# Mutating a nanobody against the phage XkdN-like protein

Target, the phage XkdN-like protein: MQEAFYKENAKAFRERECSIAPRFQRDGKEMLWKIRAISQAENAEIWKKSGEDPKRYESMVLAASVVFPDLKGADLQDSYGVMGAENLLEKMLTAGEFASLQEAVEAVNQ

Starting nanobody (both chains are numbered sequentially): QVQLQESGGGLVQPGGSLRLSCAASGTGANVKFMGWYRQAPGKERELVASIFFTGSAFYAESVEGRFTISRDNVKNTLYLQMNSLKPEDTAMYYCRDFNTDSWGQGTQVTVSS

Predicted structure:
């Protein structure tokens, strides 16, 4: 039935909880990250906003895909001395953790 | 460093079709984050289509609906299917690996009666 395709009747985009950066813990327990899929329209918008610059696109799309932790949170950004979720990711993650996030984002969009 | 080899260009009549290939080789080569660019004589190189590690694709407005970017991760090969070709599509076509900022040498597409 065609109504199944209406937005209000569709399930939300996939989300996954993933181990991205085990060094972030609370009470000795790793805090998992929550990653969401993005729409084709979102991807295109991010690409355009990046100035079609692959390095900027990479940081921007990863930041947009993270549901938890809240990378837009002012207190979190302030603790790293940055403004902007994409700048936060670059500052808070090791190169290996950044690569792990990229792999998780790739997987959730499959 | 990644090496890129384009192929599949040629001469075709308006309304025709061509399929371009870009074979990626070298340590760490993949086709997850790449694009096709083109350059007509006297013009700047322009983006035609991109494919992203999210699985999404992007197309320049001038080719949307006519061109399709795709990839084969086993063969490490990027494709551009070009349908309904027009004289203004005449250009040298290049693939680019966004991870390493590597370019191929290009393949010529000529659309002429």
């Amino acid at each position: 039935m065609q109504e199944a395709f209406y937005k209000e009747n569709a399930k939300a985009f996939r989300e996954r909880e993933c181990s991205i950066a085990p060094r972030f813990q609370r009470d000795g327990k790793e805090m998992l990250w929550k990653i969401r899929a993005i729409s084709q329209a979102e991807n295109a918008e991010i690409w355009k906003k990046s100035g079609e610059d692959p390095k900027r696109y990479e940081s921007m799309v990863l930041a947009a895909s993270v549901v938890f932790p809240d990378l837009k949170g002012a207190d979190l950004q302030d603790s790293y001395g940055v403004m902007g979720a994409e700048n936060l990711l670059e500052k808070m993650l090791t190169a290996g953790e950044f690569a792990s996030l990229q792999e998780a984002v790739e997987a959730v969009n499959q | 460093q990644v090496q890129l080899q384009e192929s599949g260009g040629g001469l075709v009549q308006p309304g025709g079709s061509l399929r371009l290939s870009c074979a990626a080789s070298g340590t760490g080569a993949n086709v997850k984050f790449m694009g096709w660019y083109r350059q007509a004589p006297g013009k700047e190189r322009e983006l035609v289509a991109s494919i992203f590690f999210t699985g999404s694709a992007f197309y320049a407005e001038s080719v949307e609906g006519r061109f399709t970017i795709s990839r084969d991760n086993v063969k490490n090969t990027l494709y551009l299917q070009m349908n309904s070709l027009k004289p203004e599509d005449t250009a040298m076509y290049y693939c680019r690996d966004f991870n390493t900022d590597s370019w191929g040498q290009g393949t010529q597409v000529t659309v002429s009666s």

All structures and binding effects described here were computed, and none was measured.

## Trial 1: K32N

The mutation K32N, in the nanobody's CDR1, gave higher predicted affinity than the starting design. Lysine had packed against the target's E106 and formed a salt bridge with it. Asparagine kept the packing and made a hydrogen bond instead, while the binder's N99 gained a hydrogen bond to target Q102. A short amide may reach this glutamate with less loss of flexibility than a long lysine. This variant became the incumbent, the best design so far.

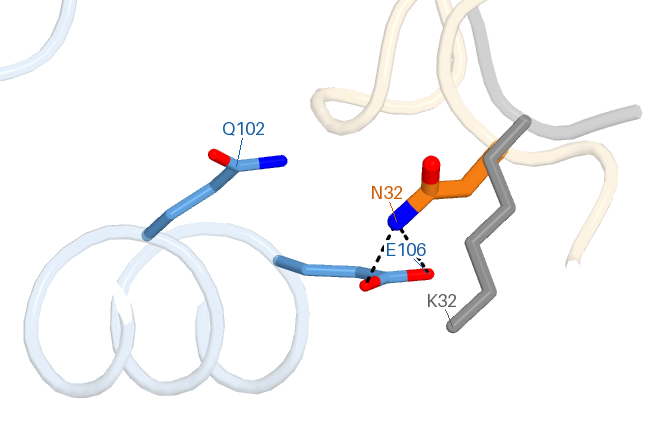
K32N near target Q102 and E106, with the old side chain in gray, the new one in orange and target residues in blue. Here and below, any dashes link polar atoms that lie close in one sampled model; some don't hold up in repeat predictions, and the text doesn't count them.

## Trial 2: D101E

Predicted affinity was lower with D101E in CDR3. The aspartate had no stable contact with the target, and the longer glutamate only grazed target K55, despite their opposite charges. Elsewhere, binder T54 lost its packing against target N109, though the contacts do not clearly explain the decline. The incumbent was kept.

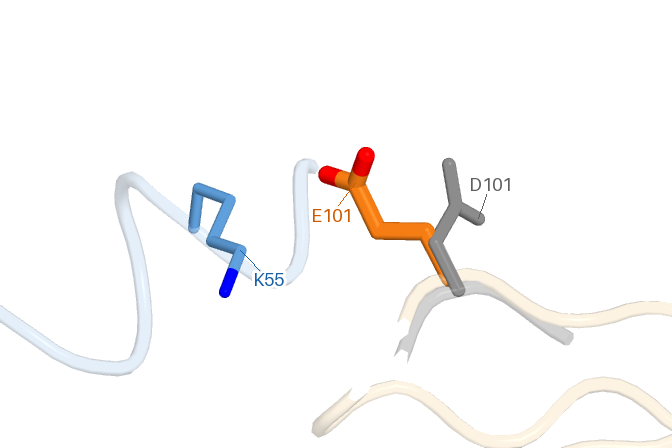
D101E beside target K55.

## Trial 3: T54G

T54G, in CDR2, lowered predicted affinity. Threonine had packed against the target's I38 and N109 and hydrogen-bonded to its N43. Glycine, lacking a side chain, offered only a backbone hydrogen bond to target E106. The nanobody shifted, picking up packing on target P54 and E58 but losing the contacts of its N32 with target E106 and of its F33 with target Y57. The threonine probably helped hold the binder in register, and it was retained.

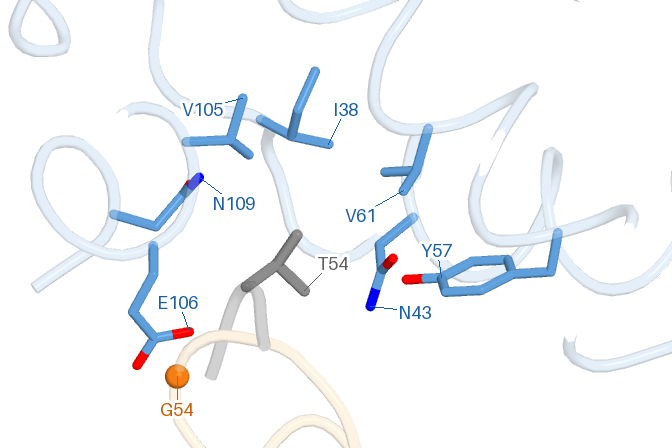
T54G among target I38, N43, Y57, V61, V105, E106 and N109.

## Trial 4: N32R, S56A, F98W and N99L

Together, N32R, S56A, F98W and N99L gave much lower predicted affinity. In the incumbent, binder N32, S56 and N99 hydrogen-bonded to target E106, Q40 and Q102, respectively, and binder F98 packed on target P54. The variant could not be placed reliably on the target, so its contacts are unknown. Alanine and leucine side chains cannot form hydrogen bonds, but no single mutation can be blamed. The set was discarded.

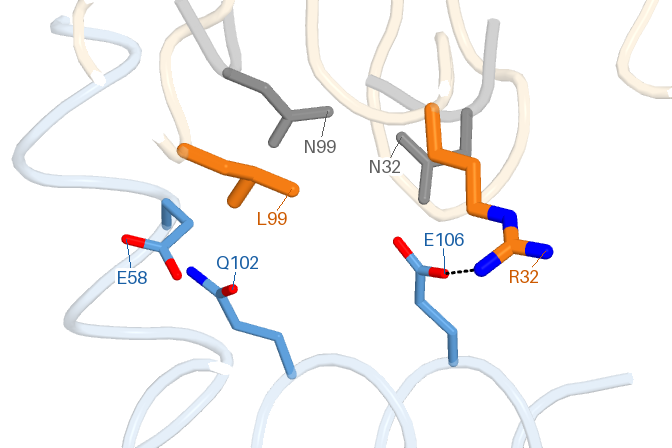
N32R and N99L with target E58, Q102 and E106.

## Trial 5: F98Y

With F98Y in CDR3, predicted affinity rose. The incumbent's phenylalanine packed on target P54, whereas tyrosine lay against both P54 and W47. Binder F33 also gained packing on target E58, although binder T54 lost touch with target N109. Proline and tryptophan both pair well with aromatic rings, and the added hydroxyl may have helped the ring settle between them. The variant became the incumbent.

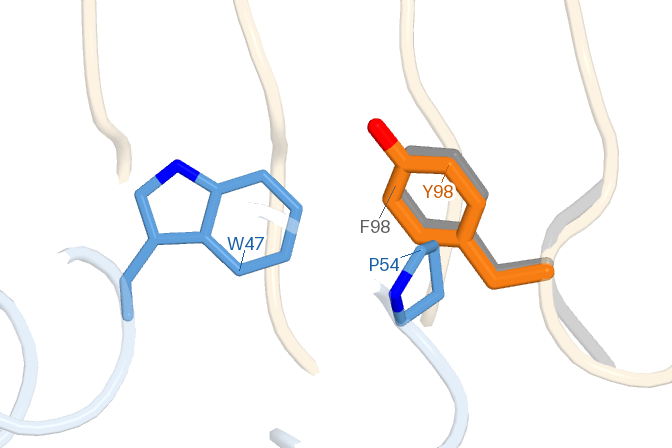
F98Y against target W47 and P54.

## Trial 6: N32K, T54N, A57T and Y98W

Predicted affinity was far lower for the combination of N32K, T54N, A57T and Y98W. The individual contacts looked reasonable. Binder K32 restored the salt bridge to target E106, and binder N54 hydrogen-bonded to target N43 and Y57 while trading packing on I38 for N109. The binder's T57 and W98 kept their predecessors' contacts.

However, binder F53 came away from target Y57 and E106, and framework L47 from target E52. Reversing the favorable K32N may have contributed, but the effects cannot be separated. The incumbent stood.

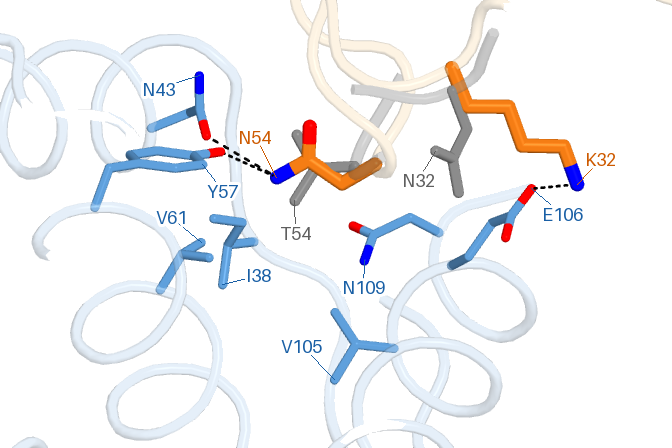
T54N and N32K with target I38, N43, Y57, V61, V105, E106 and N109.

## Trial 7: N99T

The CDR3 mutation N99T brought lower predicted affinity and was not kept. Asparagine had hydrogen-bonded to target Q102, but threonine made no lasting contact. Packing was also lost between binder N32 and target E106, and between binder F53 and target V105. Threonine is polar too, but its shorter, branched side chain apparently could not reproduce the geometry of the amide.

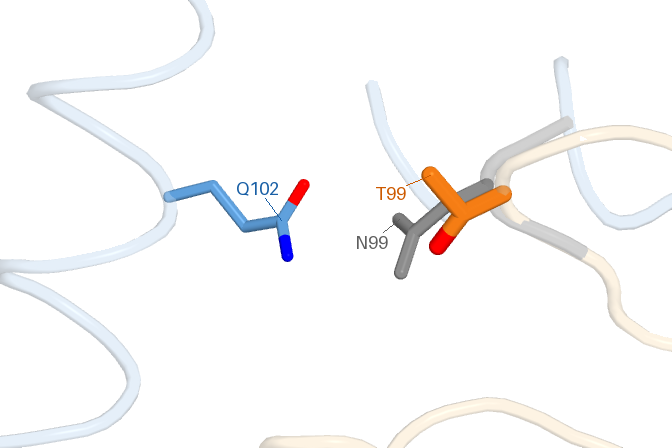
N99T near target Q102.

## Trial 8: D101E

Made this time on the incumbent carrying Y98, D101E left predicted affinity about the same. Where aspartate had no steady partner, glutamate just brushed target P54 and K55. Such marginal contact presumably added little, and it does not explain why the same mutation fared worse in trial 2. The incumbent kept D101.

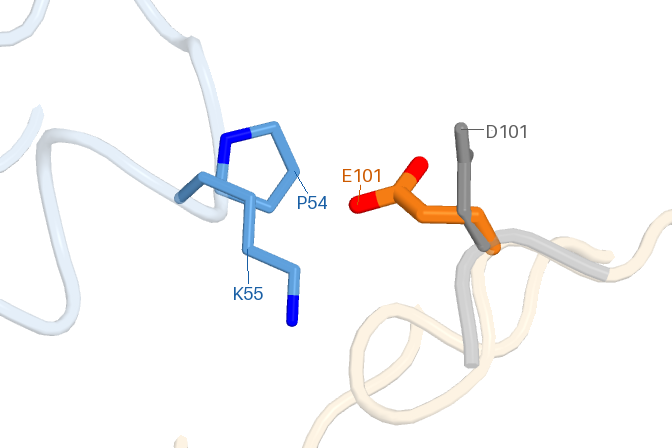
D101E near target P54 and K55.

## Trial 9: A57I

A57I, in CDR2, made little difference to predicted affinity. Both alanine and isoleucine hydrogen-bonded to target Q40 through the backbone, an interaction that needs no particular side chain. The larger group found nothing on the target to pack against. Binder Y98 lost its contact with target W47, without evident net cost. The incumbent was unchanged.

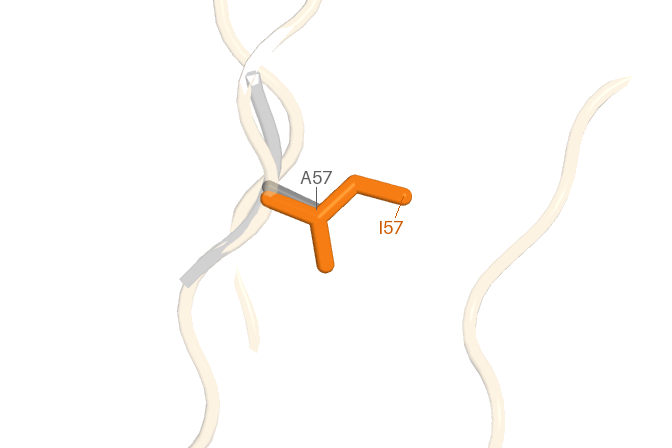
A57I, with no target residue close enough to be drawn.

## Trial 10: N99R

Predicted affinity fell with N99R. Like threonine before it, arginine lost the hydrogen bond to target Q102 and found no stable replacement. Binder F33 also stopped packing on target E58, as did binder R96 on target P54. Arginine has ample hydrogen-bond donors, so the position seems to depend on length and shape as well as polarity. Asparagine stayed.

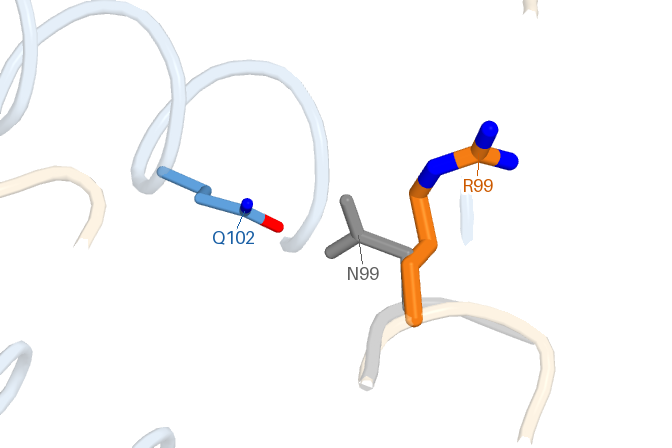
N99R near target Q102.

## Trial 11: F33S, S50M, S56V and R96L

A variant bearing F33S, S50M, S56V and R96L had much lower predicted affinity. In the incumbent, binder F33 packed on target P54, Y57 and E58, and binder S50 lightly touched target W47. Binder S56 engaged target Q40 and N43, while binder R96 rested on target P54. No dependable binding orientation emerged for the variant. Losing an aromatic ring and a hydrogen-bonding hydroxyl could each have hurt, but neither was isolated here. All four mutations were dropped.

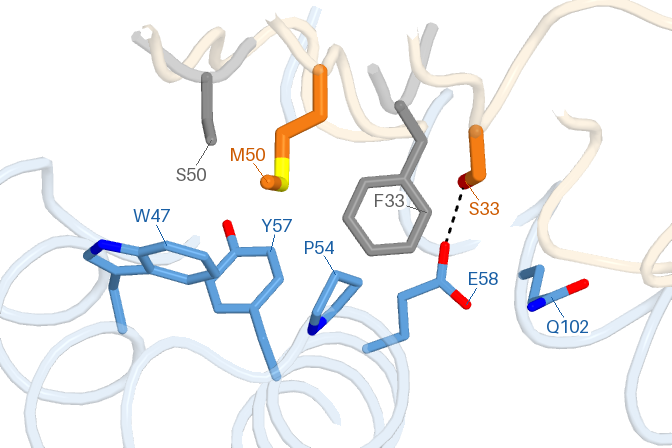
F33S and S50M with target W47, P54, Y57, E58 and Q102.

## Trial 12: A29S, A57I, F58V and D101E

Combining A29S, A57I, F58V and D101E produced higher predicted affinity. In CDR2, F58 had packed on target W47, and the smaller valine fitted against both A44 and W47 on the same helix. Binder I57 preserved the backbone hydrogen bond to target Q40. Binder E101 now packed on target K55, though close to the like charge of target D53. Position 29 in CDR1 had no steady target contact as either residue.

A57I and D101E had each been neutral on this incumbent, which makes the valine's fit a plausible contributor. F58V was never tested alone, however, so the credit belongs to the set. All four passed into the new incumbent.

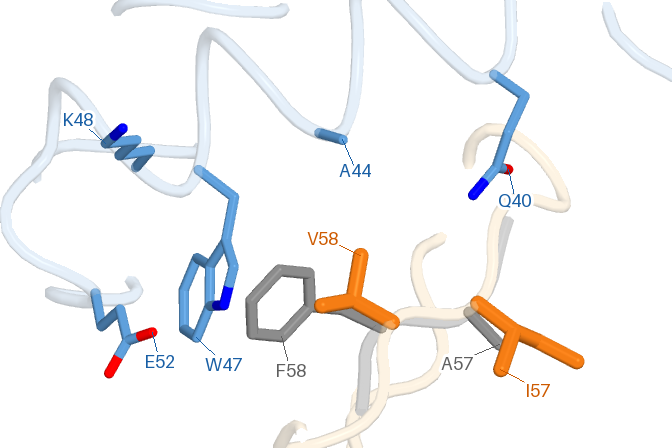
F58V and A57I with target Q40, A44, W47, K48 and E52.

## Trial 13: F33L

F33L, in CDR1, sharply lowered predicted affinity. Phenylalanine had spanned the target's P54, Y57 and E58, whereas the leucine variant could not be positioned with confidence. Leucine is hydrophobic but lacks a broad, flat face, which suggests that this helical surface needs the ring itself. The result of trial 11, which included serine here, is consistent with that reading. F33 was retained.

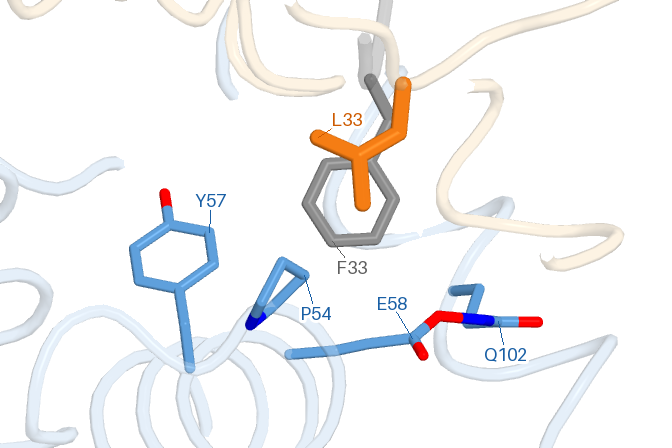
F33L with target P54, Y57, E58 and Q102.

## Trial 14: F52L

Predicted affinity was also much lower with F52L in CDR2. Phenylalanine had packed on target N43, W47 and Y57, and leucine reached only W47 and Y57. The neighboring binder residues rearranged: T54 left target I38, S56 stopped packing on target N43, and I57 lost its backbone bond to target Q40. New hydrogen bonds from binder T54 to target Y57 and from binder S56 to target N43 did not compensate. The ring probably both filled this site and braced the loop, and the incumbent kept it.

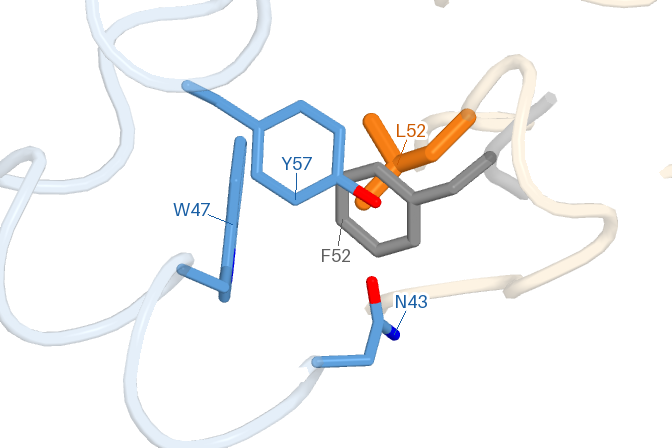
F52L among target N43, W47 and Y57.

## Trial 15: S56T

The conservative CDR2 mutation S56T reduced predicted affinity. Serine had hydrogen-bonded to target Q40 and packed on N43. Threonine packed on both but moved its hydrogen bond to N43. Contacts between binder T54 and target I38, and between binder Y98 and target W47, also disappeared. The extra methyl group may have turned the hydroxyl away from its better partner. Serine remained.

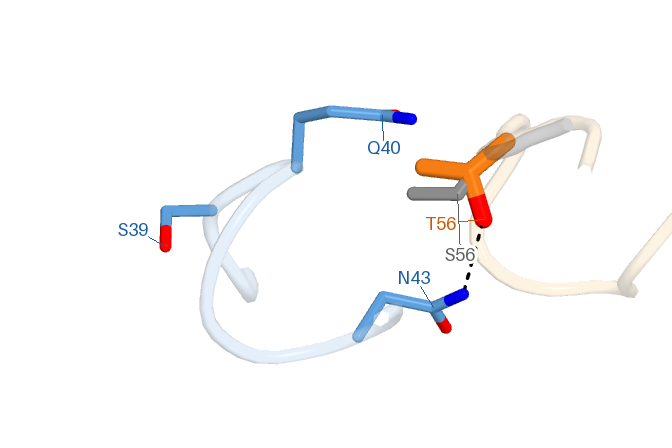
S56T beside target S39, Q40 and N43.

## Trial 16: Y98Q

Y98Q gave lower predicted affinity than the incumbent. Tyrosine had packed on both W47 and P54 of the target, while glutamine retained only P54. A flexible polar chain probably covers these ring-shaped side chains less well than a rigid aromatic group does. The mutation was rejected.

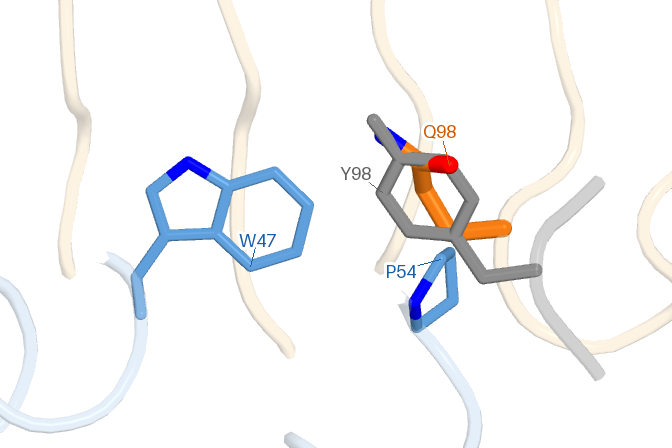
Y98Q near target W47 and P54.

## Trial 17: E101Q

Predicted affinity was essentially unchanged by E101Q. Glutamate had packed on target K55 while lying near the negative D53. Neutral glutamine removed that repulsion but only skimmed target P54 and K55. The two effects may have canceled, or both may have been small at this peripheral position. The incumbent kept E101.

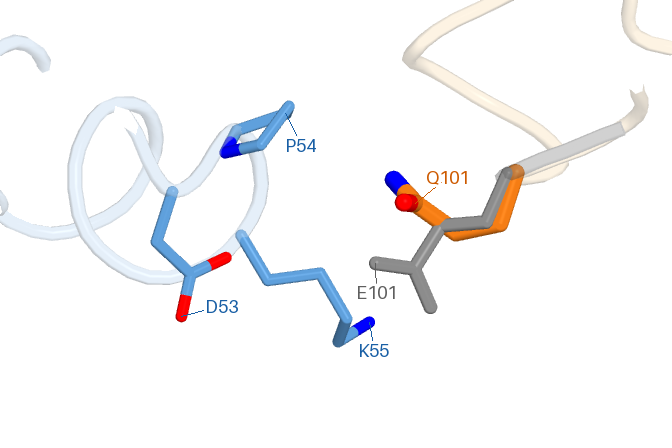
E101Q near target D53, P54 and K55.

## Trial 18: F52I

F52I led to far lower predicted affinity and was discarded. Like leucine, isoleucine kept the packing on target W47 and Y57 but lost N43, and binder T54 and S56 rearranged in the same way. Framework L47 also lost contact with target W47. Similar results from two differently branched side chains suggest that hydrophobicity could not substitute for the size and flatness of phenylalanine.

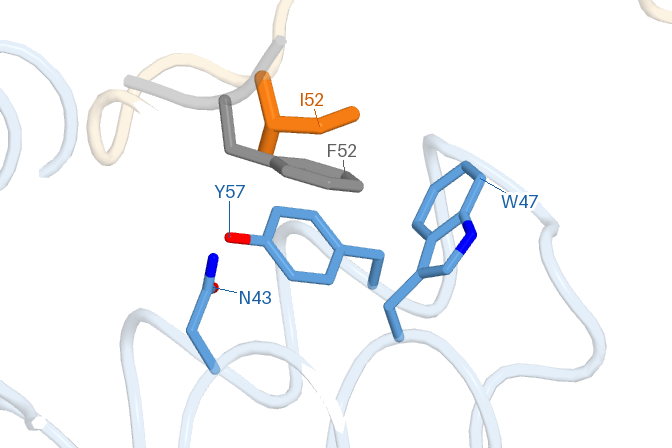
F52I among target N43, W47 and Y57.

## The final design

The best design was the incumbent from trial 12, carrying A29S, K32N, A57I, F58V, F98Y and D101E. Its predicted affinity was much higher than that of the starting nanobody, and its interface was modeled with confidence.

Final sequence: QVQLQESGGGLVQPGGSLRLSCAASGTGSNVNFMGWYRQAPGKERELVASIFFTGSIVYAESVEGRFTISRDNVKNTLYLQMNSLKPEDTAMYYCRDYNTESWGQGTQVTVSS

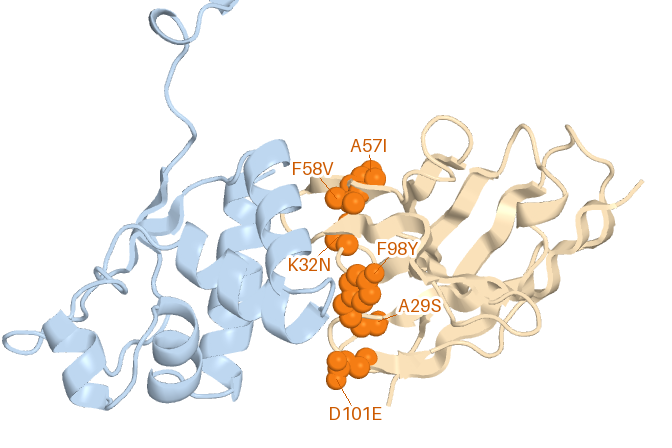
The final complex, with the target in pale blue, the binder in pale orange and side chains that differ from the start as orange spheres.

## What the predictions favor for this target

The predictions favored aromatic side chains against the target's W47, P54 and Y57: phenylalanine at binder positions 33 and 52, and tyrosine at 98. Binder F53 packed broadly, from target Y57 to E106, but was never mutated. Valine at binder position 58 fitted against target A44 and W47, although its benefit was not isolated.

Around these residues, compact polar side chains were preferred. Binder N32 paired with target E106, T54 with target N43, S56 with target Q40, and N99 with target Q102. Binder position 57 bonded through its backbone and tolerated isoleucine, while position 101 offered no gain when changed alone.

The changes to avoid were aliphatic replacements for the rings at binder positions 33 and 52, glutamine at 98, glycine at 54, and even modest reshaping at 56 or 99. Positive charge was no shortcut either, since neutral asparagine was predicted to serve better than lysine opposite the target's E106.